# Nanobody variants against Mediator complex subunit 10

The target is Mediator complex subunit 10 from Eurotiales. Every structure and binding outcome described here is computed rather than measured.

Target sequence: MASQGNADRLQQLDQKMTDLIDAFESLPQVQPPNPHPTAFFLLDFIRNSHKMLKNVDAEQYASGDSAAHETVKEVIGRNQFANLLLNDSSGKLSLMTGGDPSNPIDFGPDIKAKARSLTE

Starting nanobody: QVQLQESGGGLVQPGGSLRLSCAASGFTILPYGMSWVRQAPGEGREWVSGINALGSNTDYADSVKGRFTIARDNVKNTLYLLMDSLKSDDTAVYYCAKAYSYRISGDLSDFNSWGQGTQVTVSS

In silico complex, binder last:
């Protein structure tokens, strides 16, 4: 495939992650003074994955550089894990992050749809 | 710096036990499936055991099933392999491996970070 097709895919992934982060940042549960620890953990996790993606050299990715492609593959794997956690109803995420299992967050269909789109 | 460092290997008699540890630094193991892979002298690498990111599922090669136990501690950022009833066939260098994904994989191409290995020798 042409190197422009790879550059477009990288830009699309970056935009999808930006959109998810923006939606997450709008949640009341991540706002001061008392952000919910589970919501904040997930937002921070997704932000760190996005930072990994932003460090990928677009020209190297477009040209097929193996290290650039391995980094993007790892970012996609991290997005798959975030999607798993967003859909976890067991309370295990709340316990892991210092939240209250009896007061779970409903992230809503918009955030869940955006997260799922990052795994494709 | 992403690093995996194995320890706990050594010389042991047949029927003995060892506990291997793999300490991760420069990254958290939390989102990743983790595995132990071994290489006996003159042989290729053989996947031994894997555990998914949350630790809710484990899997083992048939040759070690019932004798080895994989565990992870995401707070200490460490992977473990408890080896019981050791046999001479278990003699190998044991490697810790990090997957791209949160799932268990026995496919060696799915691992993107490896430790330097720890020698396990089972002999009388």
């Amino acid at each position: 495939m042409a190197s422009q097709g790879n550059a477009d895919r990288l830009q699309q992934l970056d935009q999808k992650m930006t959109d998810l982060i923006d939606a997450f940042e709008s949640l009341p549960q991540v706002q001061p003074p008392n952000p919910h620890p589970t919501a904040f953990f997930l937002l921070d996790f997704i932000r760190n994955s996005h930072k990994m993606l932003k460090n990928v050299d677009a020209e190297q990715y477009a040209s097929g550089d193996s290290a650039a492609h391995e980094t993007v593959k790892e970012v996609i794997g991290r997005n798959q894990f975030a999607n798993l956690l967003l859909n976890d109803s067991s309370g295990k995420l709340s316990l892991m992050t210092g939240g209250d299992p009896s007061n779970p967050i409903d992230f809503g269909p918009d955030i869940k749809a955006k997260a799922r789109s990052l795994t494709e | 710096q992403v690093q995996l460092q194995e320890s706990g290997g050594g010389l042991v008699q047949p029927g003995g036990s060892l506990r291997l540890s793999c300490a991760a630094s420069g990254f958290t193991i939390l989102p990743y499936g983790m595995s132990w892979v071994r290489q006996a002298p003159g042989e290729g690498r053989e996947w031994v055991s894997g555990i998914n990111a949350l630790g809710s599922n484990t899997d083992y090669a048939d040759s070690v099933k019932g004798r080895f136990t994989i565990a992870r501690d995401n707070v200490k950022n460490t992977l473990y392999l408890l080896m019981d009833s050791l046999k001479s066939d278990d003699t190998a260098v044991y490697y810790c491996a990090k997957a791209y994904s949160y799932r268990i994989s026995g496919d060696l191409s799915d691992f993107n970070s490896w430790g330097q290995g720890t020698q396990v020798t089972v002999s009388s």

Residues are numbered sequentially along each chain, without an antibody numbering scheme.

The starting design sits on a helical surface with a hydrophobic patch and a charged one. Binder residues Leu30 and Pro31 (CDR1), Ala53 and Leu54 (CDR2) and Tyr102 (CDR3) gather around target Phe81. On the charged side, target Glu74 forms a salt bridge with binder Lys98 and hydrogen bonds with binder Tyr32 and Asn112. Binder Tyr100 lies against target Glu70, Lys73 and Glu74. This design is the first running best, and all mutations are in the binder.

## 1. Tyr102→Lys

The Tyr102→Lys variant's predicted binding falls far below that of the running best. In CDR3, Tyr102 rests against target Gln80, Phe81 and Leu84, whereas the lysine variant cannot be placed reliably. A flexible, charged side chain is probably a poor substitute for a ring on this largely hydrophobic surface. Tyr102 stays.

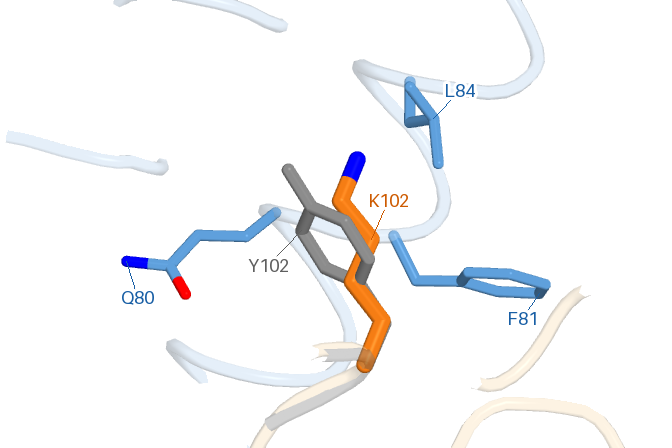
Tyr102→Lys laid onto the earlier pose, with the old side chain gray, the new one orange, and target Gln80, Phe81 and Leu84 blue. These views use one predicted model apiece and draw its polar contacts as dashes; the discussion ignores those that don't recur across predictions.

## 2. Ser56→Asn

Should Ser56→Asn be adopted, the target is expected to be held about as tightly as before. Both small polar side chains only graze target Lys92 from CDR2, which fits a position at the rim of the interface. The starting design remains the running best.

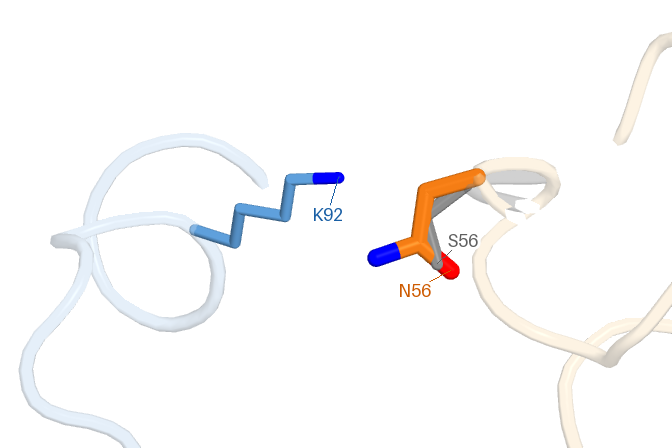
Ser56→Asn beside target Lys92.

## 3. Leu30→Ile/Ala53→Tyr/Tyr102→Phe

Following Leu30→Ile/Ala53→Tyr/Tyr102→Phe, the complex shows severely impaired binding in the prediction. All three original residues touch target Phe81, and Leu30 also reaches target Phe41 and Met96. The variant has no dependable pose. A bulky tyrosine at position 53 could crowd the patch, but the altered branching at 30 and the missing hydroxyl at 102 cannot be ruled out. None is kept.

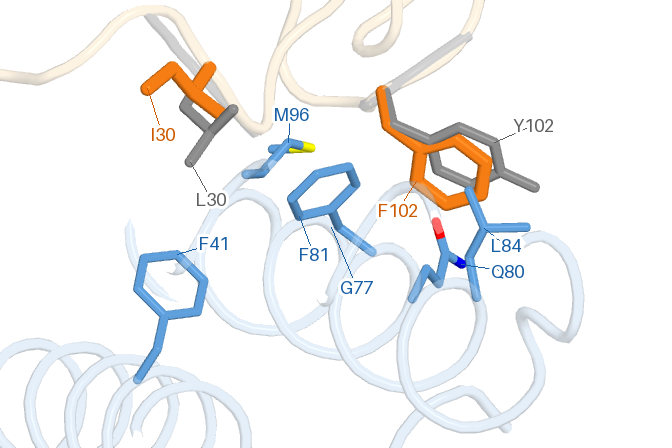
Tyr102→Phe and Leu30→Ile on the earlier pose, near target Phe41, Phe81, Leu84 and Met96.

## 4. Tyr32→Thr/Tyr100→Arg/Tyr102→Arg

The Tyr32→Thr/Tyr100→Arg/Tyr102→Arg variant greatly underperforms the running best in modelled binding. Beforehand, Tyr32 hydrogen-bonds to target Glu74 and Arg78, Tyr100 does so to target Glu70, and Tyr102 covers part of the hydrophobic patch. Afterwards, no convincing arrangement emerges. Removing rings from both patches at once may cost too much packing, though the individual effects are unresolved. The variant is dropped.

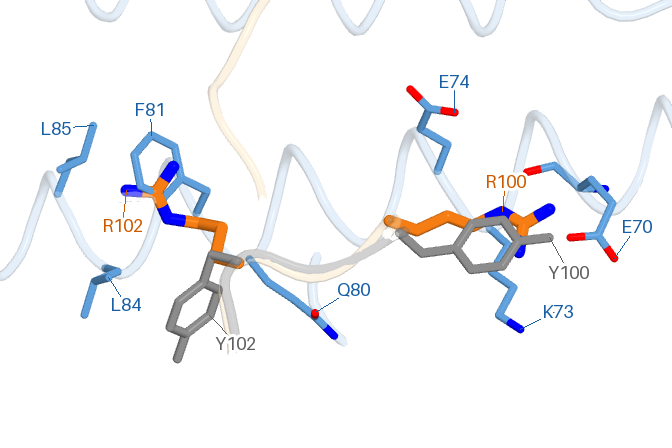
Tyr102→Arg and Tyr100→Arg on the earlier pose, with target Glu70, Lys73, Glu74, Phe81 and Leu84.

## 5. Ser56→Asn/Asn57→Asp/Tyr100→Phe

With Ser56→Asn/Asn57→Asp/Tyr100→Phe adopted, the target is predicted to be held more tightly. Phe100 gives up the hydrogen bond to target Glu70 but still lies against Glu70, Lys73 and Glu74, presumably along their hydrocarbon portions. In CDR2, Asn56 only brushes target Lys92, and position 57 makes no lasting contact before or after. Binder Leu54 loses its contact with target Met96.

These contacts do not explain the gain. Ser56→Asn was neutral alone and the other two mutations are not isolated, so none gets individual credit. All three enter the new running best.

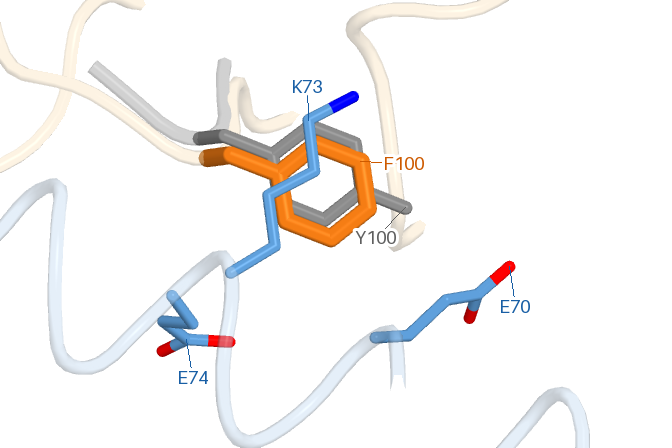
Tyr100→Phe against target Glu70, Lys73 and Glu74.

## 6. Phe100→Asn

Following Phe100→Asn, computed binding is greatly impaired. The ring that spans target Glu70, Lys73 and Glu74 gives way to a short amide, and the binder's placement becomes uncertain. Although these target residues are charged, the site seems to need a broad packing surface more than a polar partner. Phe100 is retained.

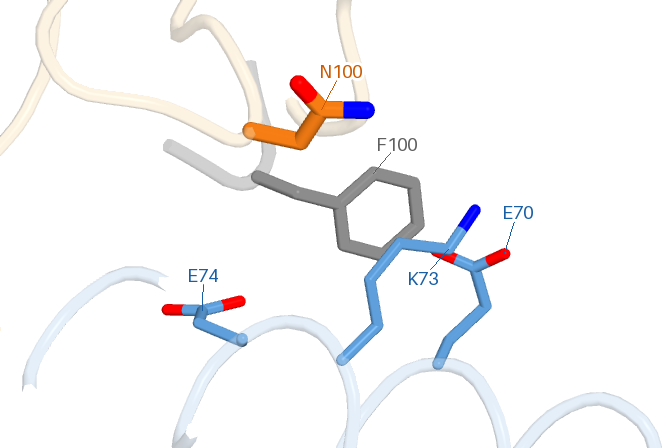
Phe100→Asn with target Glu70, Lys73 and Glu74.

## 7. Asn52→Asp

The Asn52→Asp variant outperforms the running best in predicted binding. Neither residue at this CDR2 position contacts the target consistently, but nearby binder Asn56 gains a hydrogen bond to target Lys92. The effect may be indirect, with the carboxylate adjusting the loop or making the region more attractive to the lysine. Asp52 joins the running best.

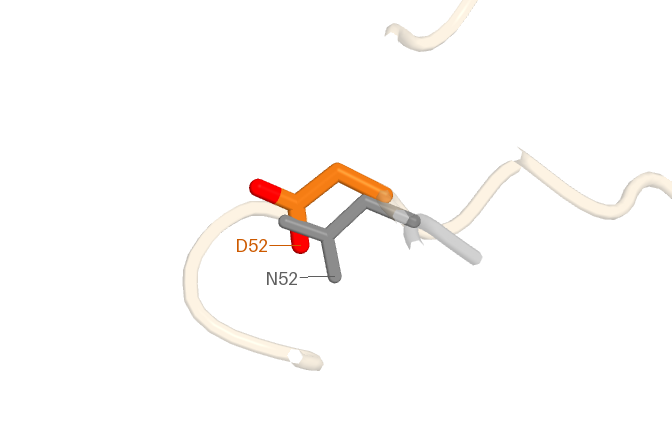
Asn52→Asp, with no target residue close enough to be drawn.

## 8. Ser101→Met/Tyr102→Arg/Ser109→Ile

Should Ser101→Met/Tyr102→Arg/Ser109→Ile be adopted, the predicted hold on the target will be far weaker. The two CDR3 serines are peripheral, with Ser101 skimming target Gly77 and Gln80 and Ser109 skimming target Lys73. The variant yields no trustworthy pose. Loss of the Tyr102 ring is a plausible cause, given variant 1, but the other mutations may contribute. All are set aside.

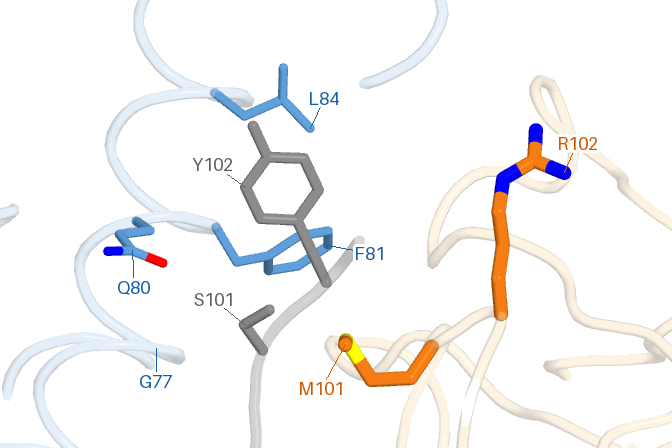
Tyr102→Arg and Ser101→Met on the earlier pose, beside target Gly77, Gln80, Phe81 and Leu84.

## 9. Lys98→Asn

After Lys98→Asn, the modelled complex shows much poorer binding. Lys98, at the base of CDR3, forms a salt bridge with target Glu74, while the shorter, neutral asparagine makes no stable contact. Binder Leu54 picks up packing against target Leu84, apparently too little to compensate. The charge pair looks important, and Lys98 stays.

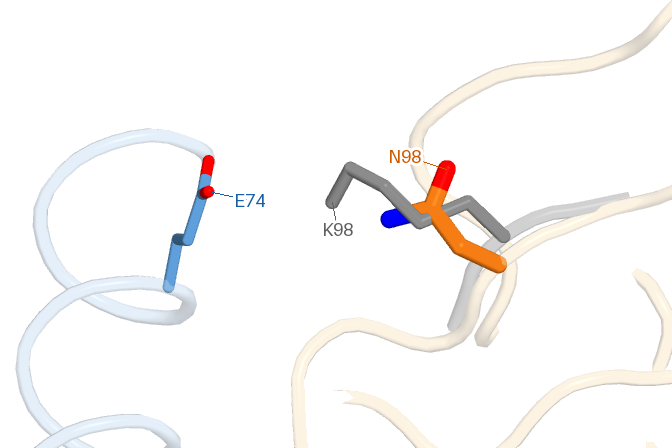
Lys98→Asn near target Glu74.

## 10. Phe100→His

The Phe100→His variant underperforms the running best in computed binding. Histidine still rests on target Lys73 but no longer on Glu70 or Glu74, and a salt bridge between binder Asp110 and target Lys73 disappears. The smaller, more polar ring seems to do only part of phenylalanine's job, consistent with a milder loss than asparagine causes. It is not adopted.

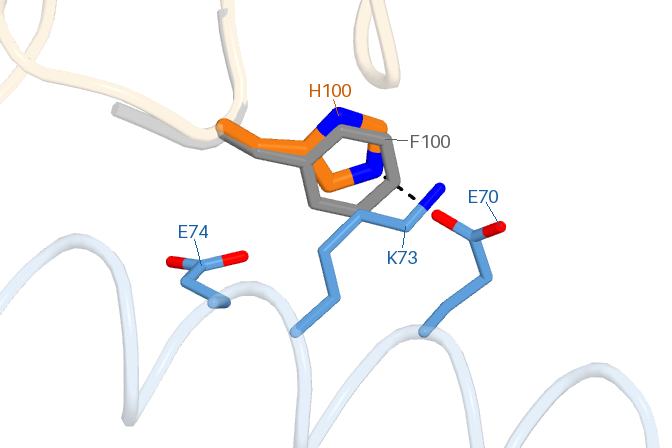
Phe100→His alongside target Glu70, Lys73 and Glu74.

## 11. Ser101→Phe

If Ser101→Phe is adopted, the target is expected to be held more tightly. Like the serine, Phe101 makes only glancing contact with target Gly77 and Gln80, so the contacts offer no clear explanation. The larger side chain might steady CDR3 between binder Phe100 and Tyr102. This variant becomes the running best.

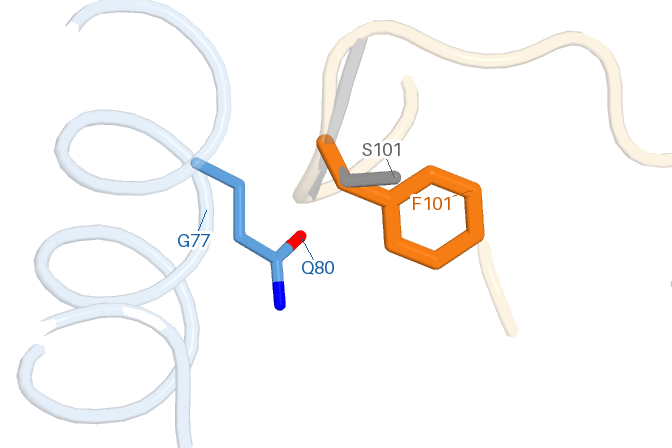
Ser101→Phe near target Gly77 and Gln80.

## 12. Lys98→Asn/Phe100→Lys/Ser109→Trp

Following Lys98→Asn/Phe100→Lys/Ser109→Trp, predicted binding deteriorates sharply. The mutations remove the salt-bridge partner of target Glu74, replace the ring beside target Lys73 with a like charge, and add bulk at the rim. No reliable pose results. Lys98→Asn was already very costly alone, but the shares of the other two are unknown. The running best is unchanged.

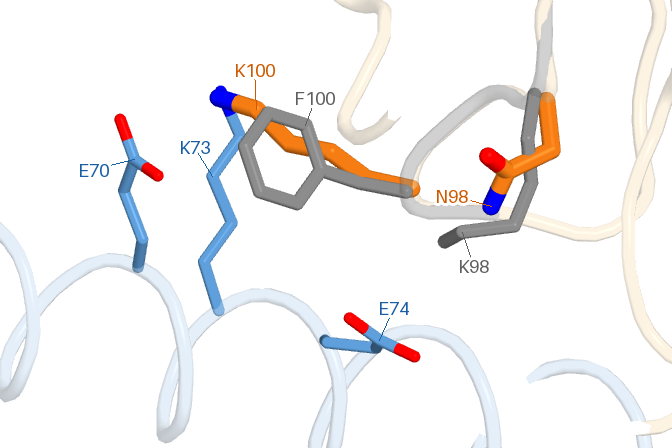
Phe100→Lys and Lys98→Asn on the earlier pose, with target Glu70, Lys73 and Glu74.

## 13. Phe100→Asn with Phe101 present

The Phe100→Asn variant, now carrying Phe101, falls far short of the running best in predicted binding. This time the binder can be placed, and Asn100 touches target Glu74 while the packing on Glu70 and Lys73 is gone. A ring at position 101 apparently cannot stand in for one at 100. Phe100 is kept.

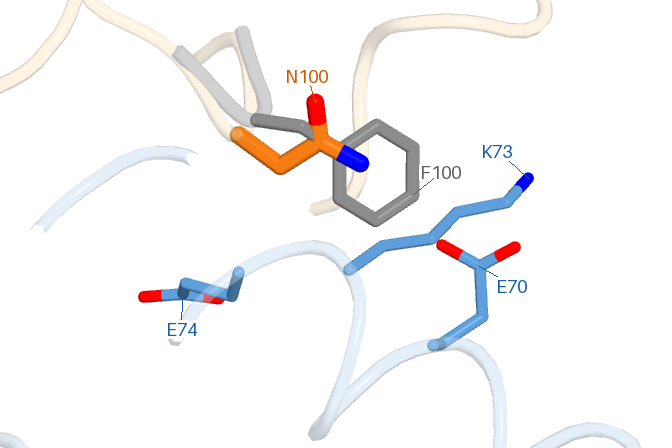
Phe100→Asn among target Glu70, Lys73 and Glu74.

## 14. Pro31→Ile

Should Pro31→Ile be adopted, the target is predicted to be held far more weakly. Isoleucine preserves proline's contacts with target Phe45 and Phe81, but its CDR1 neighbours suffer. Binder Leu30 loses target Phe41 and Phe81, and binder Tyr32 stops packing against target Arg78. Proline's constrained backbone probably holds the loop in a shape that presents both neighbours, and it stays.

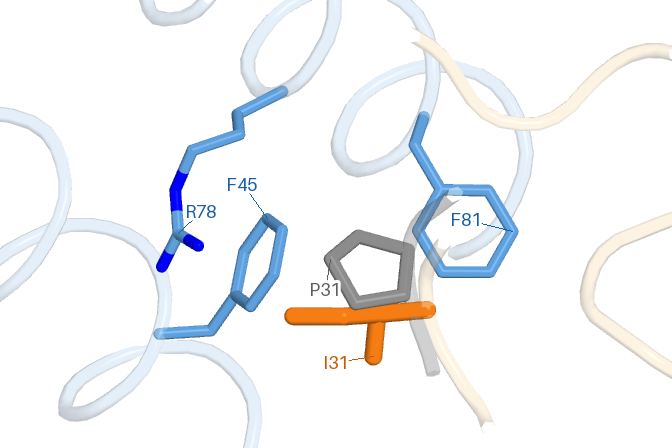
Pro31→Ile with target Phe45, Arg78 and Phe81.

## 15. Tyr32→Phe/Phe101→Leu/Asn112→Asp

Following Tyr32→Phe/Phe101→Leu/Asn112→Asp, the computed complex shows greatly impaired binding. Its pose is uncertain, so the reasoning rests on the old contacts. Phe32 lacks the hydroxyl that likely supplies the hydrogen bonds to target Glu74 and Arg78, and Asp112 turns another donor to Glu74 into a like charge. Leu101 also replaces a ring favored in variant 11. Any of these could matter, and none is carried forward.

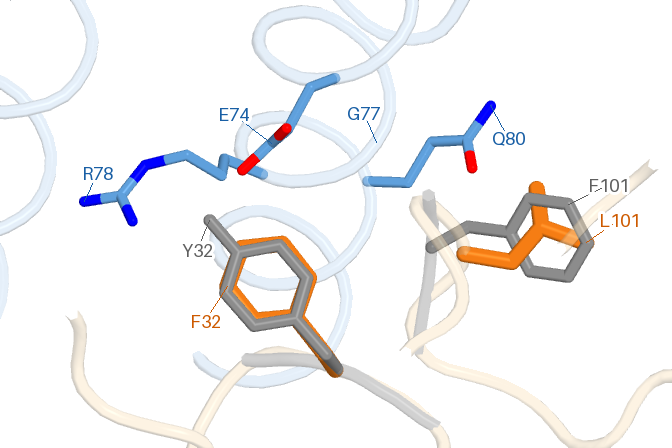
Tyr32→Phe and Phe101→Leu on the earlier pose, near target Glu74, Gly77, Arg78 and Gln80.

## 16. Tyr32→Arg/Phe100→Arg/Asp110→Arg

The Tyr32→Arg/Phe100→Arg/Asp110→Arg variant trails far behind the running best in modelled binding. Tyr32 and Phe100 supply the rings on the charged patch, while Asp110 only lightly touches target Lys73 in this design. The variant finds no well-defined placement. Lost packing and repulsion from target Lys73 and Arg78 may outweigh any attraction to the glutamates. The running best stands.

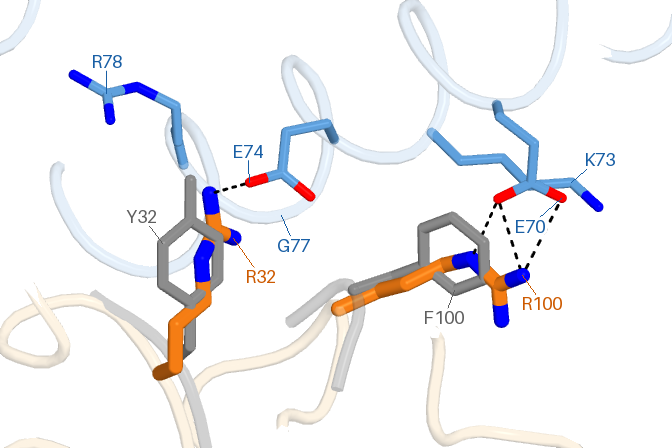
Phe100→Arg and Tyr32→Arg with target Glu70, Lys73, Glu74, Gly77 and Arg78.

## The overall best design

Variant 11 is the overall best, carrying Asn52→Asp/Ser56→Asn/Asn57→Asp/Tyr100→Phe/Ser101→Phe. Its predicted binding is far better than the starting design's, and its interface is modelled with confidence.

Final sequence: QVQLQESGGGLVQPGGSLRLSCAASGFTILPYGMSWVRQAPGEGREWVSGIDALGNDTDYADSVKGRFTIARDNVKNTLYLLMDSLKSDDTAVYYCAKAFFYRISGDLSDFNSWGQGTQVTVSS

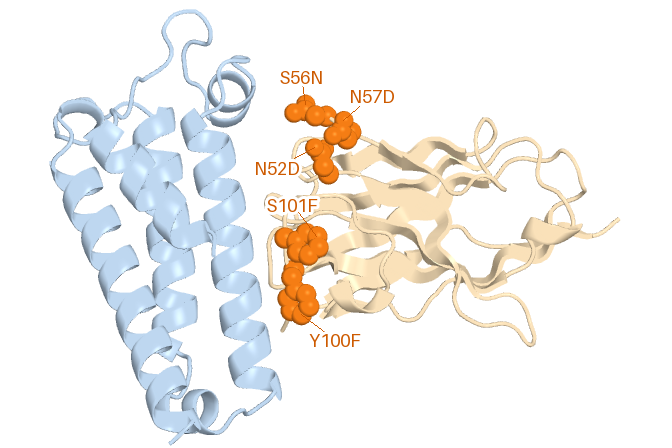
The whole final complex, with the target pale blue, the binder pale orange and the side chains that differ from the start as orange spheres.

## What this target wants from a binder

Around target Phe81, the predictions favor a hydrophobic cluster of binder Leu30, Pro31, Ala53, Leu54 and Tyr102. Proline at 31 appears to matter for loop shape as well as contact.

On the charged patch, they favor surrounding target Glu74 with a positive charge from binder Lys98 and hydrogen bonds from Tyr32 and Asn112, although only the lysine is tested alone. Binder position 100 does best with a broad aromatic ring across target Glu70, Lys73 and Glu74, and a hydroxyl there seems dispensable.

At the binder's periphery, Asp52 and Phe101 each improve predicted binding with little or no direct contact. Asn56 and the Leu54 backbone end up hydrogen-bonded to target Lys92, while the contribution of Asp57 remains unresolved.

The predictions argue against lysine at 102, asparagine or histidine at 100, asparagine at 98 and isoleucine at 31. Every variant that trades an interface ring for lysine or arginine also fares far worse, though most carry other mutations too. Overall, they favor preserving the rings and the Glu74 salt bridge while varying the residues around them.